Nanobody variants against a bacterial plasmid stabilization protein

The starting design is a 119-residue nanobody that lays all three CDRs against a largely helical face of its target, a bacterial plasmid stabilization protein.

Starting nanobody: QVQLVESGGGVVQPGRSLRLSCAASGFTSSIGILGWYRQAPGKQRELVAYIITGVGVTRYADSVKGRFTISRDNSKNTMYLQMNSLKPEDTAVYYCARFDLSDVYNEYWGQGTQVTVSS

Target: MKIIILAVAEQELAEAILYYNSECPGLGYELALETKESLVRINSFPDAWPPFSRTTRRCLVNRFPYGILYRKNEDEIIVYGIMHLKRNPENWSKRLKEYLSERKD

A model of the two together, with the target as the first chain:
Amino acid sequence: MKIIILAVAEQELAEAILYYNSECPGLGYELALETKESLVRINSFPDAWPPFSRTTRRCLVNRFPYGILYRKNEDEIIVYGIMHLKRNPENWSKRLKEYLSERKD
Amino acid sequence: QVQLVESGGGVVQPGRSLRLSCAASGFTSSIGILGWYRQAPGKQRELVAYIITGVGVTRYADSVKGRFTISRDNSKNTMYLQMNSLKPEDTAVYYCARFDLSDVYNEYWGQGTQVTVSS
Repeated sequence: MKIIILAVAEQELAEAILYYNSECPGLGYELALETKESLVRINSFPDAWPPFSRTTRRCLVNRFPYGILYRKNEDEIIVYGIMHLKRNPENWSKRLKEYLSERKD
Repeated sequence: QVQLVESGGGVVQPGRSLRLSCAASGFTSSIGILGWYRQAPGKQRELVAYIITGVGVTRYADSVKGRFTISRDNSKNTMYLQMNSLKPEDTAVYYCARFDLSDVYNEYWGQGTQVTVSS
């Protein structure tokens, strides 16, 4: 199954990596590895994680207060957020809607 | 197609320098871990240095800190390991490796380059 990580989600992860590495050198590397392991779990069991909205789910990143927000479409997984658990997800549907409309038009 | 090609290994005397290169092609993710690992005979493969692509964070194993420098030429998609003040205990096969977040099942490794430090 193909994993597509939206640019906004990649930027969220990059900011998190920089933050944790400034707190403790090497911790950003550990966050990146834990995020990869969560993506492996999503790709292996895409329907196993709690619903986040009607069409999306959230899989937690181990050891860190982050979640991976994604939608499964047929043969691909679209990651539209890699987001701190305390953050307000107000704009998540807009990210996904804009991505899907750009592909179709 | 993803490919990693190492070069720059050789036989040198203690105190000398070598520069390893790792040419990478076929990668599309902006965030990944690009690193140098080494394996001496009879020992487990160990991390030497890495750079997190997309953010530029680097880190070194304690045994090489201050002597080795990882760098990247973004225009050539090439990573370098500058190895100064080489010691006999640096003797190993050196591998470059890349781990992309969007390619969750694959780890990409080069074939390795031998570095031998002997008097």

All structures and binding changes here are computed from predicted interfaces, and none is measured. Numbering runs sequentially along each chain, without an antibody scheme.

In CDR1, Ser30 hydrogen-bonds to target Glu10, Ile31 lies alongside, and Ile33 meets target Tyr29 and Leu33. CDR2 spreads Tyr50, Ile52, Val55, Val57 and Arg59 over the target between Ala14 and Tyr29. CDR3 sets Leu101 and Val104 against a mostly nonpolar patch, while Tyr105 reaches target Asn43 and Ser44. Each round edits the incumbent, the best design so far, and is compared with it.

Round 1. I52L makes predicted binding weaker. Ile52 in CDR2 rests against target Ile17 and Tyr29, whereas the leucine variant cannot be placed reliably. The two side chains are equal in size, so the fit probably depends on isoleucine branching close to the backbone. Ile52 stays.

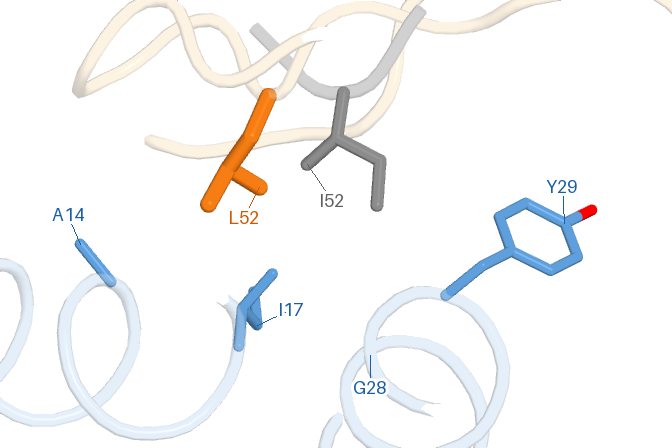
I52L beside target Ala14, Ile17, Gly28 and Tyr29, with the old side chain gray, the new one orange and target residues blue. Here and below, any dashes link polar atoms that lie close in one sampled model; the description keeps to bonds found in a majority of the models.

Round 2. With V55G, modelled binding suffers. Val55 in CDR2 covers target Ala14 and Leu18, one helical turn apart. Glycine has no side chain to cover them and may also loosen the loop, though the variant's position is too uncertain to confirm either effect. Valine is kept.

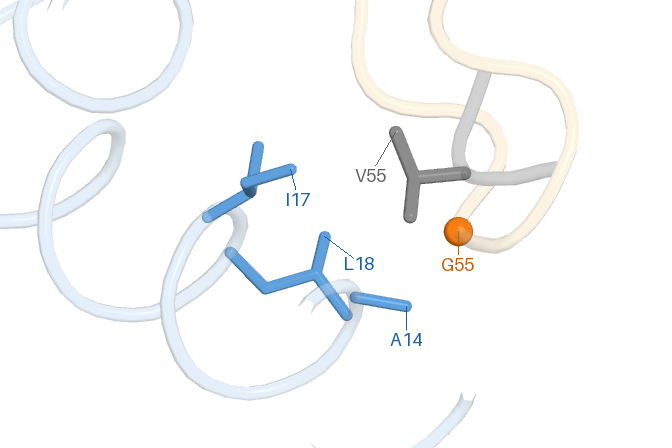
V55G with target Ala14, Ile17 and Leu18.

Round 3. Following V104I, the target is expected to be bound about as well as by the incumbent. Isoleucine keeps this CDR3 position's contacts with target Ile3, Leu39 and Val40 and extends to Asn43. There seems to be room for the extra carbon but little reward, so Val104 remains.

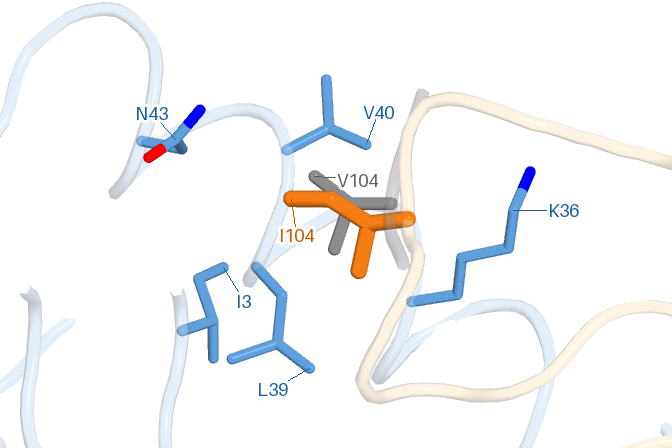
V104I among target Ile3, Lys36, Leu39, Val40 and Asn43.

Round 4. I31Y weakens computed binding. The binder's Ile31 nestles against target Glu10, Leu13 and Ala14, and no dependable arrangement emerges with tyrosine. A broad, rigid ring is plausibly too much to fit so close to the helix. The edit is dropped.

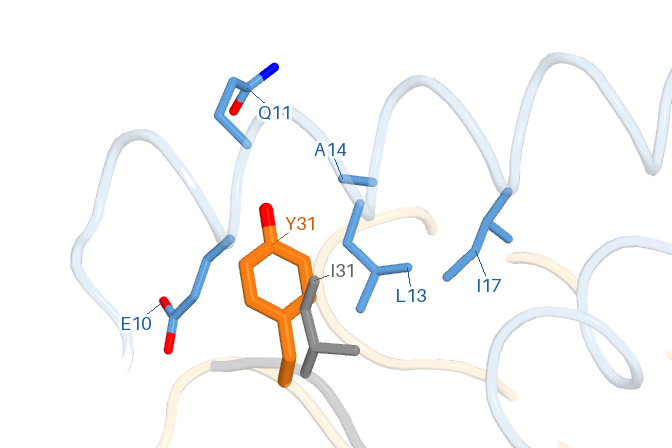
I31Y near target Glu10, Gln11, Leu13, Ala14 and Ile17.

Round 5. With L101N, predicted binding suffers badly. Leu101 in CDR3 sits among target Leu13, Thr35 and Lys36, bridging two helical stretches. The variant's contacts are uncertain, but an amide would presumably give up water here without finding good hydrogen-bond partners. Leucine stays.

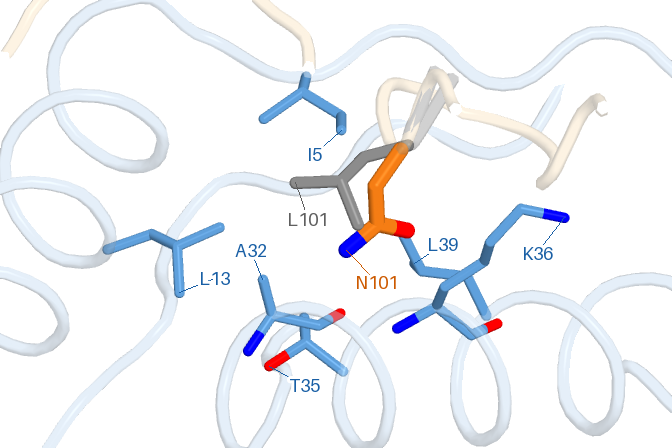
L101N laid onto the earlier design's pose, with target Ile5, Leu13, Ala32, Thr35, Lys36 and Leu39.

Round 6. After R59T, modelled binding is about level with the incumbent's. Arg59 in CDR2 lies along target Pro25 and Gly26 and hydrogen-bonds to the Pro25 backbone, while threonine only grazes target Asn21 and Gly26. Elsewhere, binder Phe99 picks up target Leu33 and Lys36, and binder Leu101 loses target Thr35. Either these changes cancel or arginine contributes little. The incumbent stands.

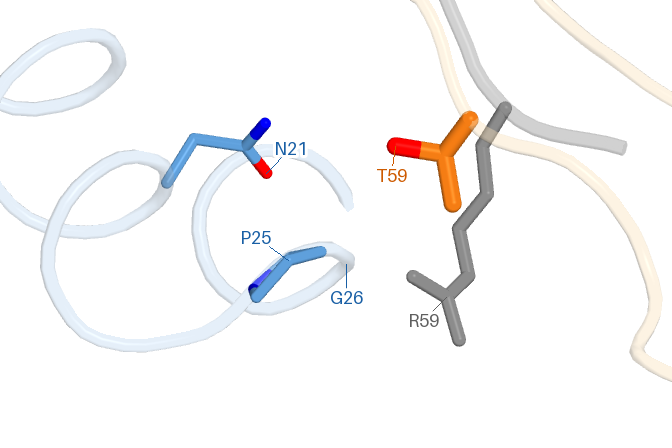
R59T beside target Asn21, Pro25 and Gly26.

Round 7. L101R makes predicted binding far weaker. Leucine's seat against target Leu13, Thr35 and Lys36 goes to a long, positively charged side chain, and the complex can no longer be modelled with confidence. Repulsion from that lysine may contribute, but the asparagine result suggests that losing nonpolar packing is the shared problem. Leu101 is retained.

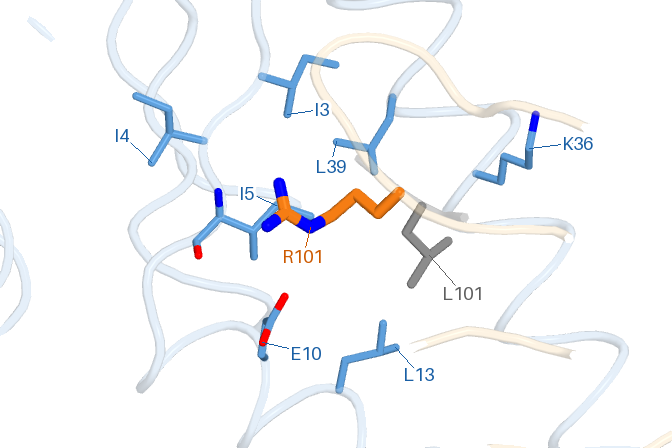
L101R laid onto the earlier design's pose, with target Ile3, Ile4, Ile5, Glu10, Leu13, Lys36 and Leu39.

Round 8. With V57P, computed binding declines. Val57 in CDR2 leans on target Asn21, and where the proline would sit is unclear. Proline removes a backbone NH and restricts the chain's angles, which could distort this part of CDR2. The edit is set aside.

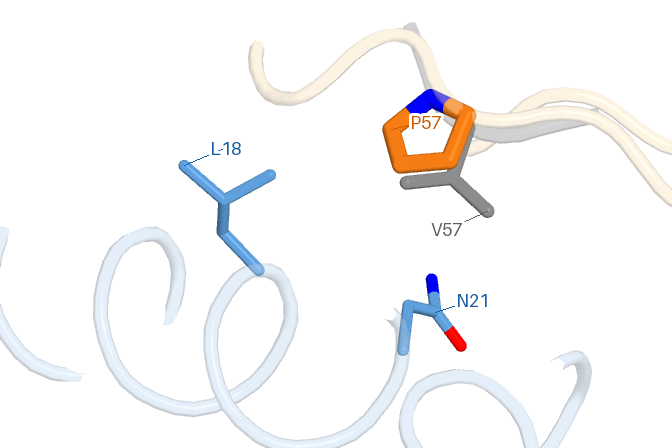
V57P with target Leu18 and Asn21.

Round 9. Following V57I, the target is predicted to be bound better than by the incumbent. Isoleucine keeps the contact with target Asn21 and reaches on to Ile17 and Leu18, although binder Leu101 slips off target Thr35. The extra carbon probably helps by covering hydrophobic helix surface beyond valine's reach. V57I is carried forward.

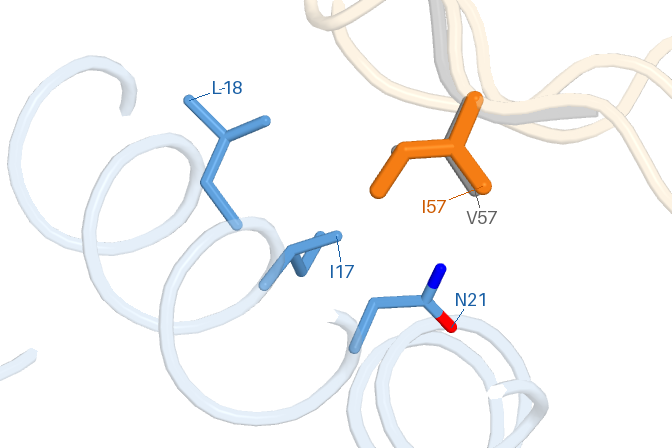
V57I with target Ile17, Leu18 and Asn21.

Round 10. V55F makes modelled binding much weaker. Valine fits against target Ala14 and Leu18, but the phenylalanine variant yields no trustworthy placement. Taken with the glycine result, this suggests a shallow space that needs filling yet cannot hold a ring. Val55 stays.

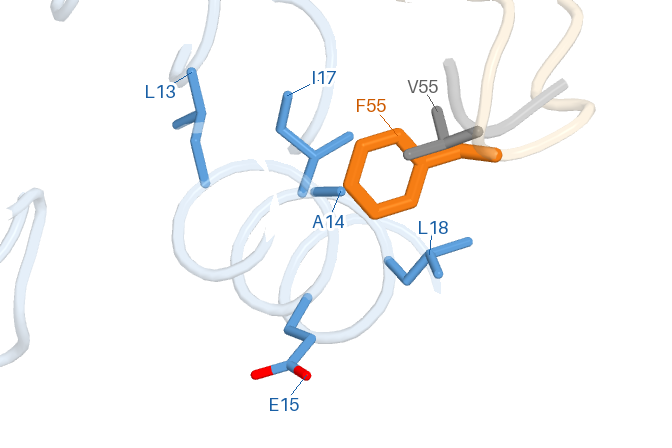
V55F laid onto the earlier design's pose, with target Leu13, Ala14, Glu15, Ile17 and Leu18.

Round 11. With I57D, predicted binding suffers. Aspartate hydrogen-bonds to target Asn21 but abandons Ile17 and Leu18. Binder Arg59 trades target Gly26 for Asn21, and binder Ile52 loses target Tyr29. The new polar contacts apparently do not repay the lost hydrophobic ones, and Ile57 is kept.

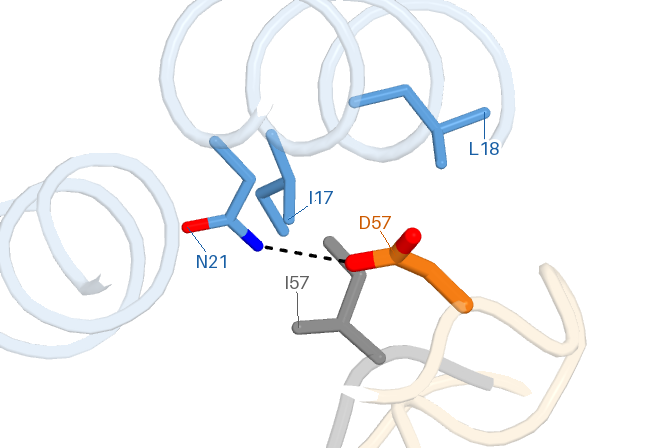
I57D against target Ile17, Leu18 and Asn21.

Round 12. After E107D, the nanobody is expected to bind more tightly than the incumbent. Glu107 in CDR3 only brushes target Lys36, whereas aspartate forms a salt bridge with it. The charge is unchanged, so the gain likely comes from the shorter side chain holding its carboxylate in a better place. E107D joins the incumbent.

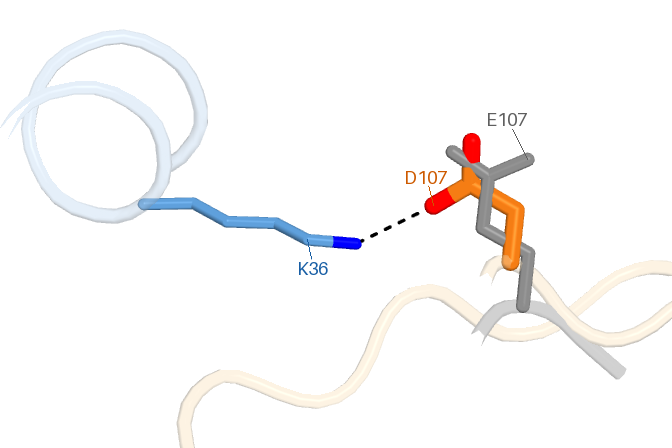
E107D beside target Lys36.

Round 13. V55I makes computed binding far weaker. Isoleucine touches target Ile17 as well as Ala14 and Leu18, and binder Tyr105 gains a hydrogen bond to target Asn43. However, binder Ile31, Ile52 and Tyr105 lose target Leu13, Gly28 and Val40, respectively. Losses across all three CDRs suggest that the added bulk props the nanobody out of its seat. Valine remains.

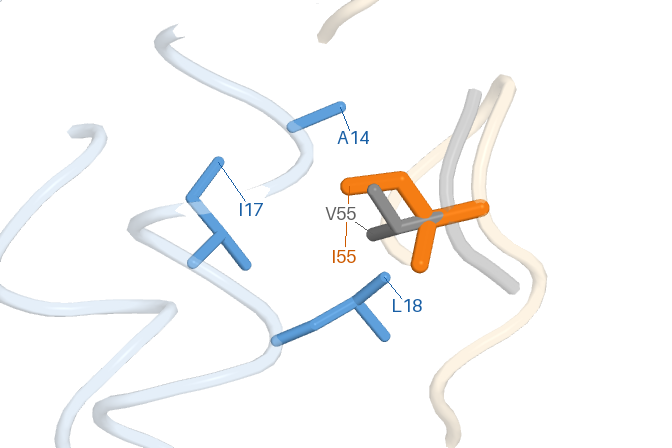
V55I against target Ala14, Ile17 and Leu18.

Round 14. With Y50M, modelled binding falls sharply. Methionine still meets target Tyr29, but binder Arg59 shifts onto that ring from target Pro25 and Gly26, and binder Ile52 loses target Gly28. A flexible chain probably cannot replace the contact between two aromatic rings, or tyrosine's support for its CDR2 neighbours. Tyr50 stays.

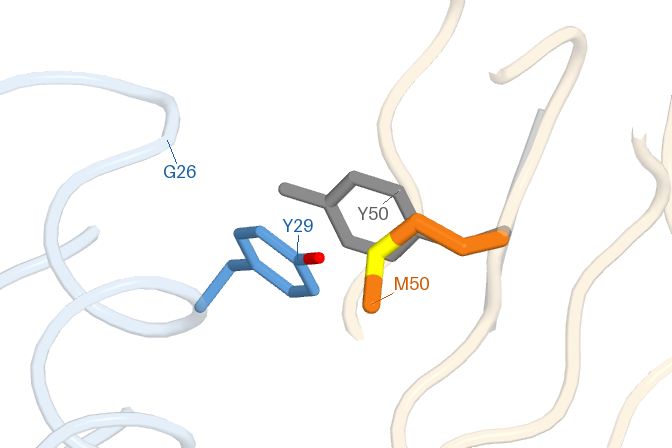
Y50M with target Gly26 and Tyr29.

Round 15. Following Y105F, predicted binding is much the same as the incumbent's. Phenylalanine stays against target Asn43 but gives up Val40 and the hydrogen bonds to Ser44. Meanwhile the backbone of binder Asp100 bonds to target Lys36, and binder Val104 reaches target Asn43. The hydroxyl looks dispensable, or at least readily compensated, but without a gain Tyr105 is kept.

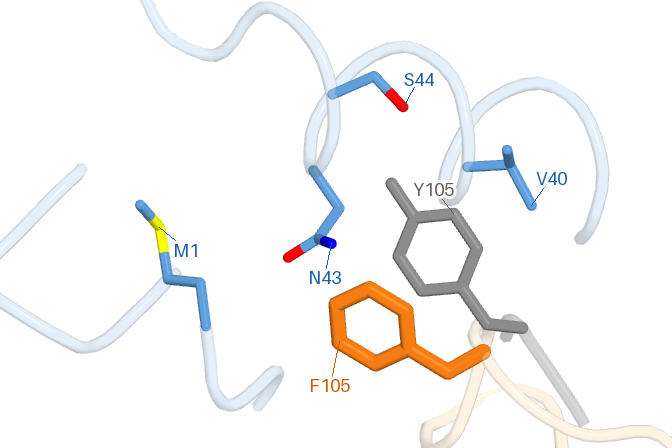
Y105F near target Met1, Val40, Asn43 and Ser44.

Round 16. I33F weakens predicted binding. The binder's Ile33 spans target Tyr29 and Leu33, while phenylalanine holds only Tyr29. Binder Ser29 and Ser30 lose hydrogen bonds to target Glu10 and binder Ile52 leaves target Gly28, though binder Val104 gains target Lys36. The ring seems to displace CDR1, and the edit is discarded.

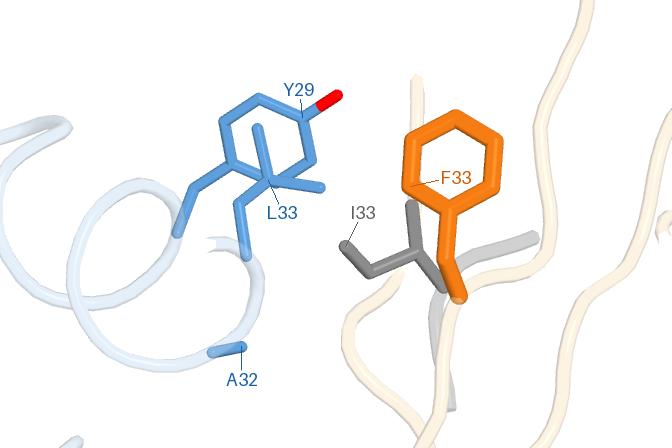
I33F with target Tyr29, Ala32 and Leu33.

Round 17. With S30G, computed binding improves. Glycine scarcely reaches target Glu10, and the hydrogen bonds to it from binder positions 29 and 30 disappear, as does binder Tyr105's packing against target Val40 and Asn43. In exchange, framework Tyr37 hydrogen-bonds to target Tyr29, the binder's Asp100 backbone bonds to target Lys36, and binder Leu101 gains target Leu13. A more pliable CDR1 may let the rest of the interface settle. S30G is carried forward.

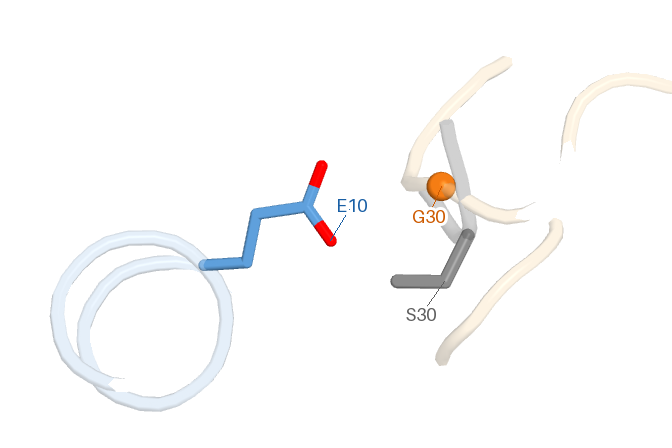
S30G beside target Glu10.

Round 18. After R59E, the target is predicted to be held more tightly than by the incumbent. Arginine lies over target Pro25 and Gly26, whereas glutamate hydrogen-bonds to target Asn21, and binder Ile33 loses target Leu33. Since threonine made little difference here in an earlier design, the new bond is a likelier cause than the removal of arginine. R59E is adopted.

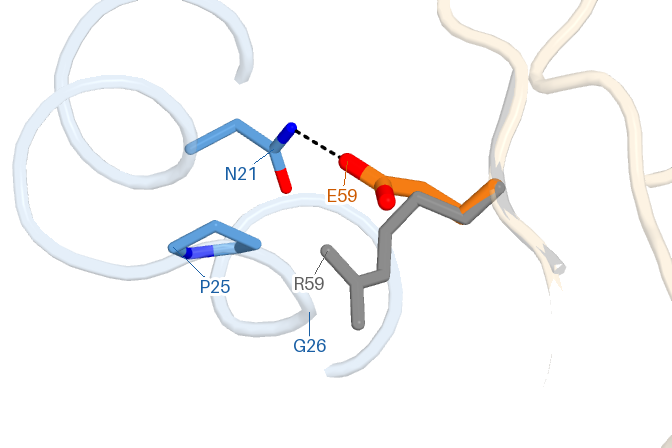
R59E with target Asn21, Pro25 and Gly26.

Round 19. I31L makes modelled binding weaker. Leucine keeps target Glu10 and Leu13, adds a backbone hydrogen bond to Glu10, and swaps Ala14 for Ile17. Binder Ile33 and Tyr105 gain some packing, but binder Ile52, Val55 and Leu101 lose target Gly28, Ile17 and Ile5, respectively. Moving the branch point seems to disturb the neighbours' fit, so Ile31 stays.

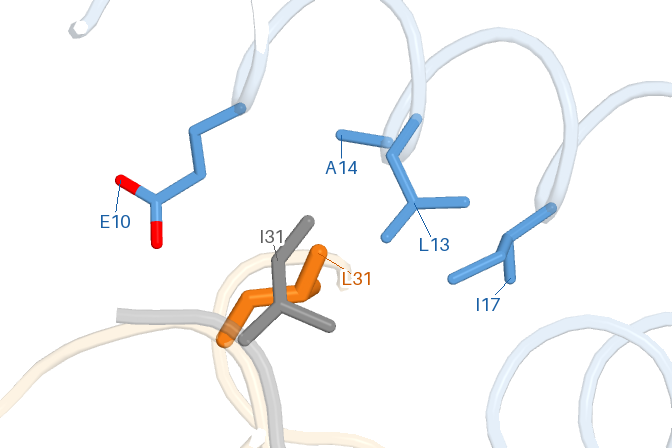
I31L among target Glu10, Leu13, Ala14 and Ile17.

The best design of the series is S30G+V57I+R59E+E107D. It is predicted to bind far better than the start, and its interface is modelled with confidence.

Final nanobody: QVQLVESGGGVVQPGRSLRLSCAASGFTSGIGILGWYRQAPGKQRELVAYIITGVGITEYADSVKGRFTISRDNSKNTMYLQMNSLKPEDTAVYYCARFDLSDVYNDYWGQGTQVTVSS

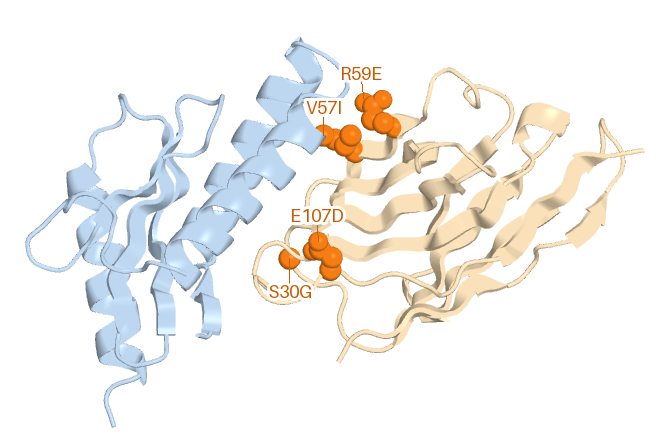
The whole final complex, with the target pale blue, the binder pale orange and the side chains that differ from the start as orange spheres.

Against this target, the predictions favor closely fitted nonpolar side chains. Along the target helix from Glu10 to Asn21, that means β-branched binder residues: Ile31, Ile52, Val55 and Ile57. Target Tyr29 is best served by the binder's aromatic Tyr50 and compact Ile33, with framework Tyr37 and Leu47 alongside. In CDR3, Leu101 is the favored anchor among target Ile5, Leu13, Thr35, Lys36 and Leu39, while position 104 accepts valine or isoleucine and 105 tyrosine or phenylalanine.

Around that core, the predictions favor a binder with Asp107 for target Lys36, Glu59 for target Asn21, and glycine at 30, even at the price of hydrogen bonds. They disfavor polar or charged replacements at 101, aspartate or proline at 57, rings at 31 and 33, methionine at 50, and leucine for isoleucine at 31 or 52. Size has to be judged site by site: the extra carbon that improves predicted binding at 57 does little at 104 and costs heavily at 55, where neither a smaller nor a larger residue matches valine.